Reading the interface of a minibinder against Prp

A valine on one helix of the target lies against an isoleucine and a proline of the starting binder. The target is the ribosomal processing cysteine protease Prp from Lactobacillaceae, and the binder is an 83-residue minibinder that meets it with helices 1 and 2.

Target sequence: MIKAVFFVRKKEIIGFEISGHANYAAKGSDIVCAAVSVLSESVANELSNTVVYQESGLKVSLIPPTLGNKVLCKLLLDSLKEISKEYPKNLEVTVYGK

Starting design: SDEEEAVQIAVNVIIAIYNRPLAYVDALAAREGETDPDEIRRQKKALLRLVLRVVAKRTSRRMMRLALRNPEVAEIFRRVFFD

Folding the sequences together gives this model.
Amino acid sequence: MIKAVFFVRKKEIIGFEISGHANYAAKGSDIVCAAVSVLSESVANELSNTVVYQESGLKVSLIPPTLGNKVLCKLLLDSLKEISKEYPKNLEVTVYGK
Amino acid sequence: SDEEEAVQIAVNVIIAIYNRPLAYVDALAAREGETDPDEIRRQKKALLRLVLRVVAKRTSRRMMRLALRNPEVAEIFRRVFFD
């Protein structure tokens, strides 16, 4: 089970964490793990002026609410929610705050 | 304009998503010893179709129309969905 957690303040995403990545390599068959990794890493790479940790998962914090960062974060959240709807046993998305 | 900036960001993400899965699948196949080129190609295509379908669905219709005016984005979608 992959867990994606988003932290929201004043309707803006200020951070997110992705953990519990199944090793894609278990059989090269966990397409959800690969999709989440590709999408989250591609978005994180495009974010400006953030703090990124990538050790046992991906943790992004202190996201400034620039237009670019807002677009990227909304795209990521909405896309992961869509994947979670299609693959509810593989991905859980949680949003904290408002 | 804010719209032009948002469209360029969508273009950049689509191009990054196209390029990243190719390397991701290759690196994992090498680490796990998968050598069947047809299986690697199938995994790359399946991954690209899932990620780009979801991104296109979650990007507004207007921004997608504008992003598809970029010839590289249009070619990516042609290769992934129509080849």

Every structure and binding outcome here is computed, and none is measured. Each trial is compared with the baseline, the best design so far, and its changes are carried forward only where stated.

1. Binder V51, in helix 2, rests against target A35. Does V to A at position 51 reduce predicted binding?

Result: Yes, it reduces it. The variant cannot be placed reliably on the target, so its contacts are unknown. The smaller side chain may leave too little packing in this particular baseline.

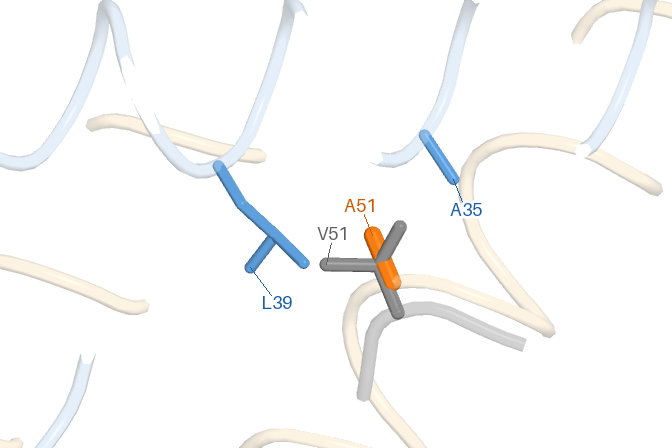
V to A at binder position 51 near target A35 and L39, with the old side chain gray, the new one orange and target residues blue. These views use one predicted model apiece and draw its polar contacts as dashes; the text counts only contacts that most of the models share.

2. Binder I17 touches target V38, while binder R58 lies along target D78, S79 and E82, forming a salt bridge with E82. Are I to A at position 17 and R to W at position 58 bad news for binding?

Result: No, the prediction is neither good nor bad. A17 only grazes target V38 and S42, and W58 meets D78 and S79 without the bridge. New contacts, binder L28 with target A25 and binder V51 with V38, may offset the losses.

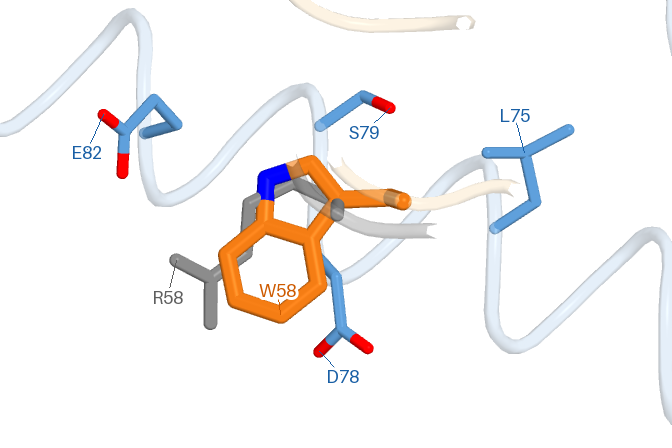
R to W at binder position 58, with target L75, D78, S79 and E82.

3. Binder K57 and R58, in helix 2, both form salt bridges with target E82. With K to R at position 57 and R to H at position 58, does binding go down?

Result: No, it is predicted to hold steady. R57 keeps a bridge to E82, and H58 hydrogen bonds to E82 and the backbone of target D78. One set of polar contacts seems to substitute for another.

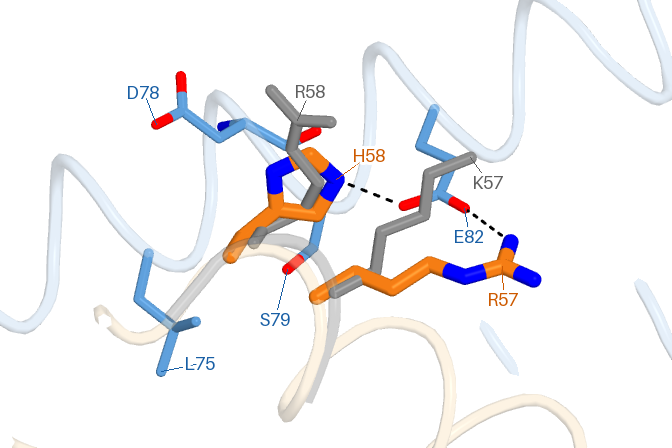
K to R at binder position 57 and R to H at position 58, with target L75, D78, S79 and E82.

4. Binder E32, in helix 1, just brushes target A25. Is the variant with E to V at position 32 going to bind worse?

Result: No, it is expected to bind about equally. V32 makes only glancing contact with target Y24. This position is probably too peripheral for the loss of charge to matter.

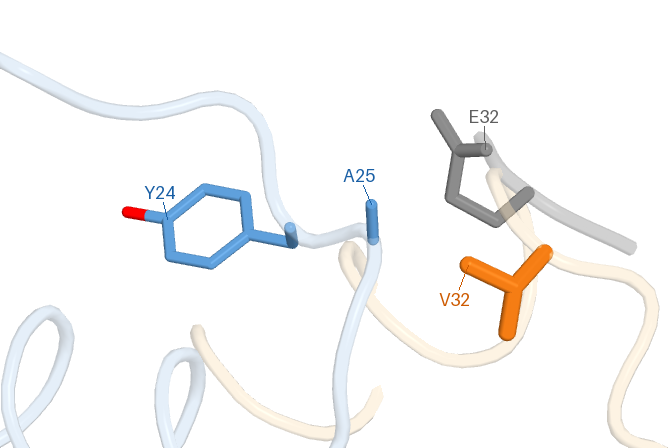
E to V at binder position 32, with target Y24 and A25.

5. Binder A10, in helix 1, has no consistent contact with the target. Does A to L at position 10 reduce binding?

Result: No, it increases predicted binding, and L10 joins the baseline. The leucine scarcely reaches target L75, but binder V13, a turn away, now settles against target S42, V43 and E46. The benefit may be indirect, with the larger side chain adjusting how helix 1 sits.

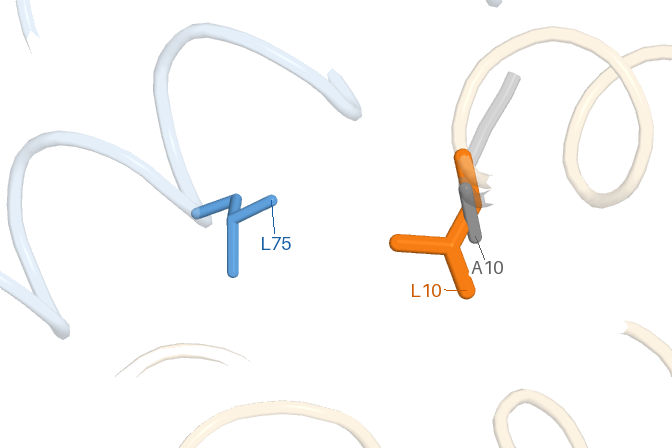
A to L at binder position 10, with target L75.

6. Binder L50 touches target A35, and binder V54 sits among target S79, E82 and I83. Are L to I at position 50 and V to Q at position 54 bad news for binding?

Result: Yes, very bad news in the prediction, which finds no dependable bound arrangement. A longer, polar glutamine may fit poorly against I83, or isoleucine's branching near the backbone may disturb the packing. Neither change is tested alone.

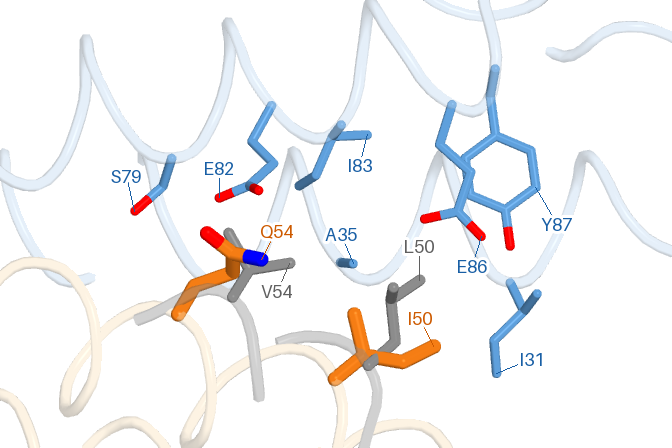
L to I at binder position 50 and V to Q at position 54, with target residues including I31, A35, S79 and I83.

7. Binder R20 lies on target V38, forms a salt bridge with E41 and hydrogen bonds to S42. Binder V51 touches target A35 and L39. With R to W at position 20 and V to Y at position 51, does binding go down?

Result: Yes, predicted binding drops steeply, and the binder's placement becomes uncertain. Tryptophan cannot pair its charge with E41 as arginine does, being neutral, and tyrosine may be too bulky beside A35 and L39. Either could be responsible.

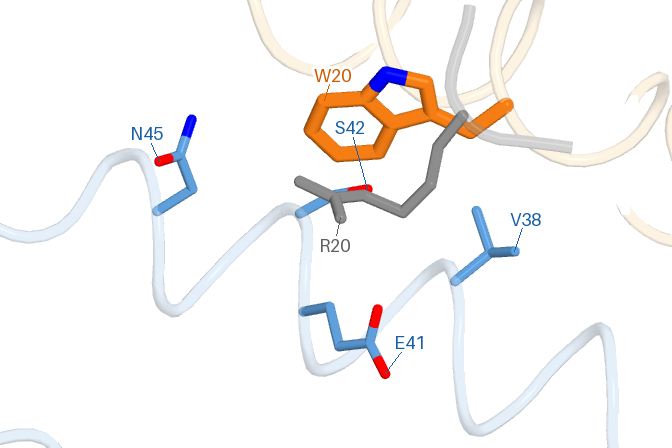
R to W at binder position 20, with target V38, E41, S42 and N45.

8. Binder L50 meets target A35, and binder R58 lies along target D78, S79 and E82. Is the variant with L to K at position 50 and R to K at position 58 going to bind worse?

Result: Yes, it is predicted to bind worse. K50 leaves A35 for target I31, a salt bridge with E86 and a hydrogen bond to Y87, while K58 bridges to E82. Binder V13, however, loses target S42 and V43. The added polar contacts apparently fail to repay the lost packing.

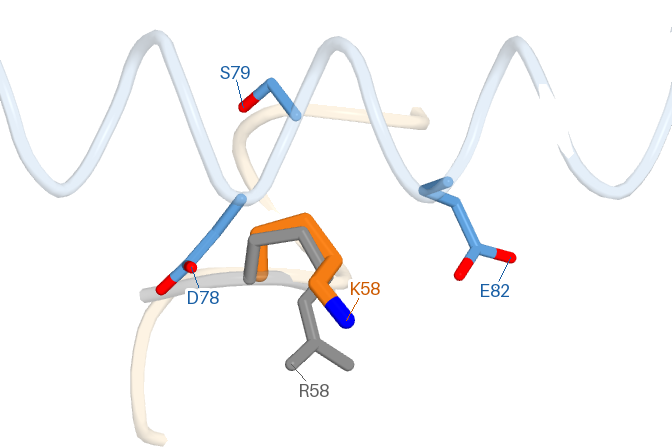
R to K at binder position 58, with target D78, S79 and E82.

9. Binder R53, in helix 2, forms a salt bridge with target E86. Does R to I at position 53 reduce binding?

Result: Yes, it reduces modelled binding. I53 finds no lasting partner, and binder V13 loses target V43, although binder R58 gains a bridge to target E82. Engaging E86 probably takes a long, positively charged side chain.

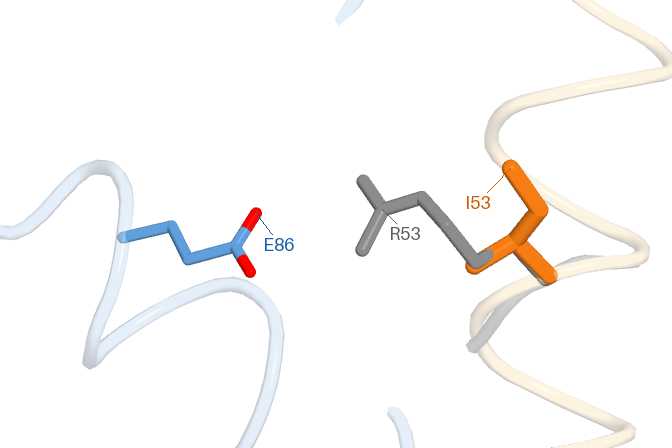
R to I at binder position 53, with target E86.

10. Binder D2, at the start of helix 1, rests on target L67. Is D to F at position 2 bad news for binding?

Result: Yes, it is predicted to be very bad news. F2 still touches L67, while binder V13 loses target S42 and V43. These contacts hardly explain so large a loss. Aspartate often stabilizes the beginning of a helix, which may matter here.

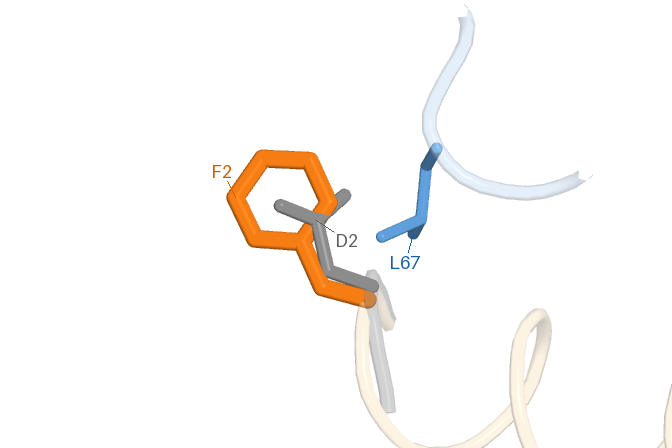
D to F at binder position 2, with target L67.

11. Binder P21, in helix 1, presses against target V38. With P to K at position 21, does binding go down?

Result: Yes, computed binding drops. K21 only skims V38, and binder V13 loses target S42. A long, charged side chain seems a poor match for this nonpolar spot.

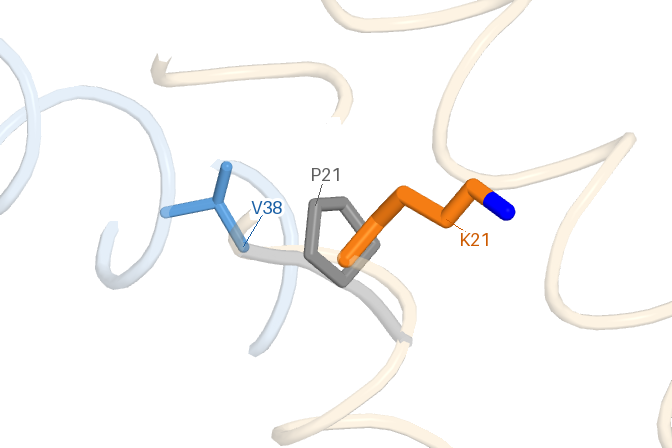
P to K at binder position 21, with target V38.

12. Binder I17 touches target V38, and binder K57 forms a salt bridge with target E82. Is the variant with I to Q at position 17 and K to Y at position 57 going to bind worse?

Result: Yes, far worse by prediction, and the binder shifts on the target. Q17 meets target V38 and L39 and hydrogen bonds to S42, while Y57 makes no stable contact. The cost could come from placing an amide among nonpolar residues, from losing the bridge, or from both.

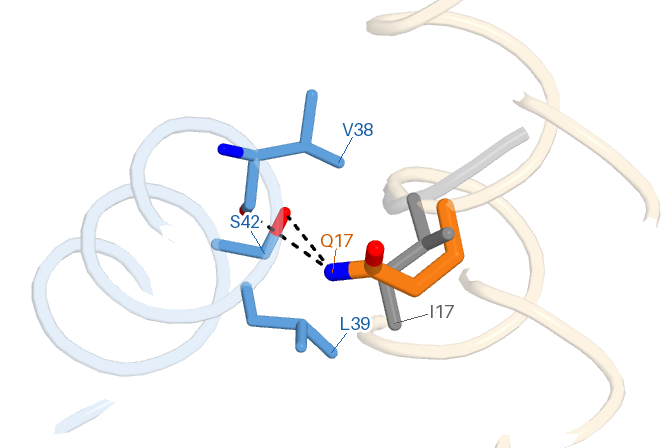
I to Q at binder position 17, with target V38, L39 and S42.

13. Binder L47, in helix 2, covers target A34 and A35. Does L to F at position 47 reduce binding?

Result: Yes, it greatly reduces predicted binding. F47 keeps both alanines and extends to target V38, but in helix 1, E5, V13 and P21 lose target L67, V43 and V38 respectively. The ring may wedge that helix away from the target.

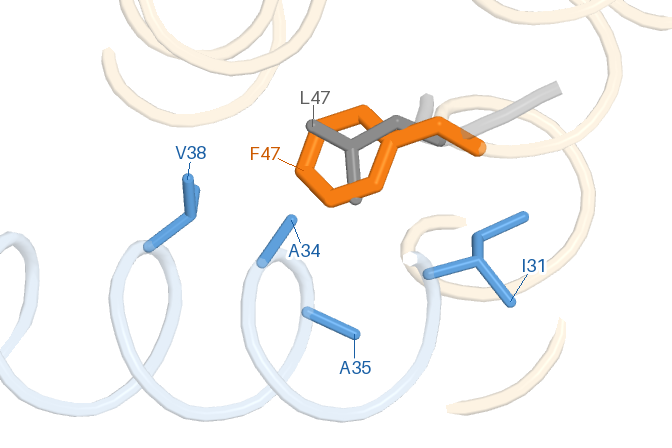
L to F at binder position 47, with target I31, A34, A35 and V38.

14. Binder L10 brushes target L75, and binder V55 sits against it. Are L to F at position 10 and V to H at position 55 bad news for binding?

Result: Yes, the prediction is much worse, with no trustworthy model of the complex. Two rings may crowd L75, or polar histidine may suit it poorly, but the effects cannot be separated.

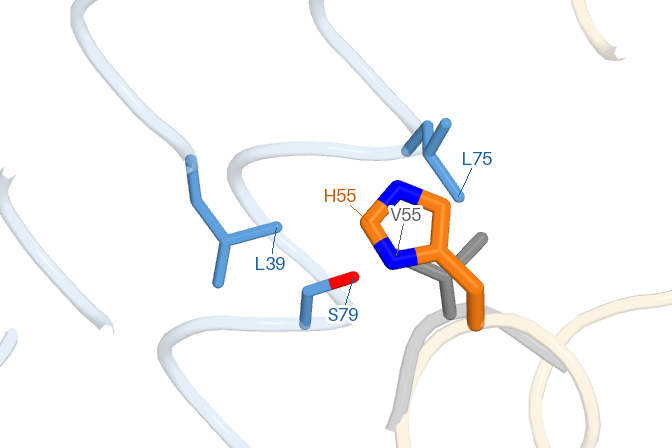
V to H at binder position 55, with target L39, L75 and S79.

15. Binder V51 touches target A35 and L39, and binder R58 lies along target D78, S79 and E82. With V to A at position 51 and R to V at position 58, does binding go down?

Result: No, predicted binding goes up sharply, and both changes enter the baseline. A51 keeps L39, and V58 keeps D78 and S79. Binder I17 gains L39 and binder L47 gains target I31, suggesting that smaller side chains let the helices settle closer. Alanine at position 51 fares worse alone in trial 1, so its effect probably depends on V58, L10 or both. Neither new change can take sole credit.

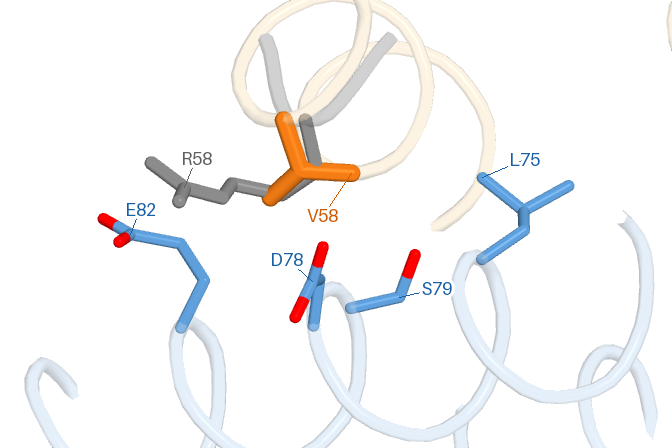
R to V at binder position 58, with target L75, D78, S79 and E82.

16. Binder E5 rests on target L67, and binder T59, in a loop, grazes target L75. Is the variant with E to M at position 5 and T to L at position 59 going to bind worse?

Result: No, it is modelled to bind about equally. M5 keeps L67 and L59 closes onto L75, while binder L10 and V13 gain target V71 and E46 respectively. The contacts do not explain why the extra packing brings no benefit.

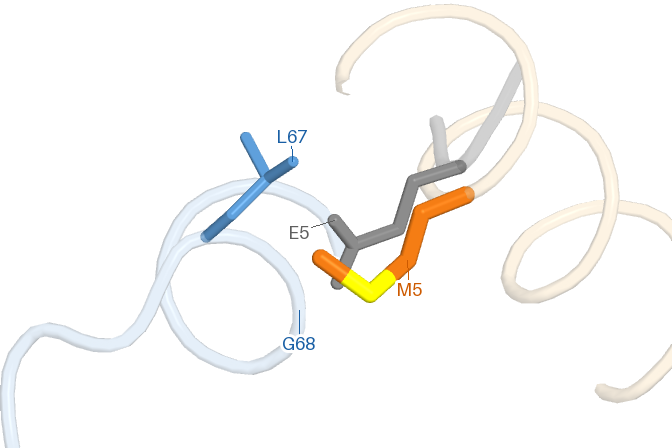
E to M at binder position 5, with target L67 and G68.

17. Binder P21 still presses against target V38. Does P to A at position 21 reduce binding?

Result: No, it increases predicted binding, and A21 joins the baseline. It keeps the V38 contact, though binder L47 loses target I31. With no contact gained, the likely reason is that alanine suits a helix better than proline while staying small and nonpolar, unlike lysine.

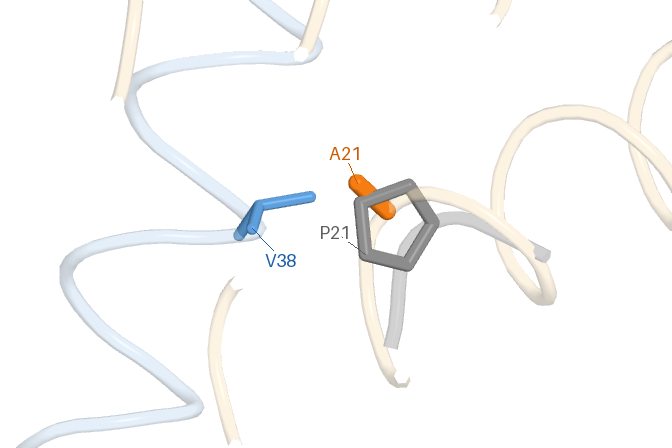
P to A at binder position 21, with target V38.

The best design overall combines A to L at position 10, P to A at position 21, V to A at position 51 and R to V at position 58. It is predicted to bind far better than the start, and its interface is modelled with confidence.

Final design: SDEEEAVQILVNVIIAIYNRALAYVDALAAREGETDPDEIRRQKKALLRLALRVVAKVTSRRMMRLALRNPEVAEIFRRVFFD

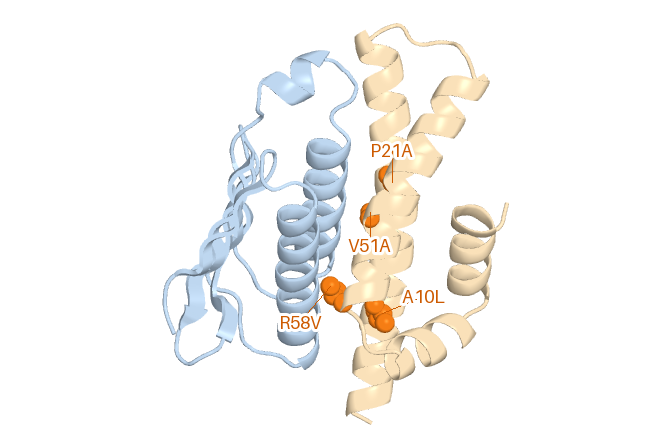
The final complex, with the target pale blue, the binder pale orange and the side chains that differ from the start as orange spheres.

Against this target, the predictions favor compact, nonpolar side chains at the center of the interface. On binder helix 1, I17 and A21 meet target V38, I9 covers G68, V71 and L72, and V13 sits by S42 and V43, apparently helped by leucine at position 10. Binder Y24 lies over target A34, S37 and V38. On helix 2, leucines at positions 47 and 50 cover target A35, and valines at 54 and 55 meet I83 and L75. Alanine at 51 and valine at 58 are favored as a pair.

Around this center, the best predicted design keeps long, positive side chains at binder positions 20, 53 and 57, facing target E41, E86 and E82, though only the bridge from 53 is removed in isolation. The predictions disfavor phenylalanine in place of binder D2 or L47, lysine at 21 and isoleucine at 53. Less certainly, because the changes come in pairs, they also discourage rings at 10, 20, 51, 55 and 57, and long polar side chains at 17, 50 and 54.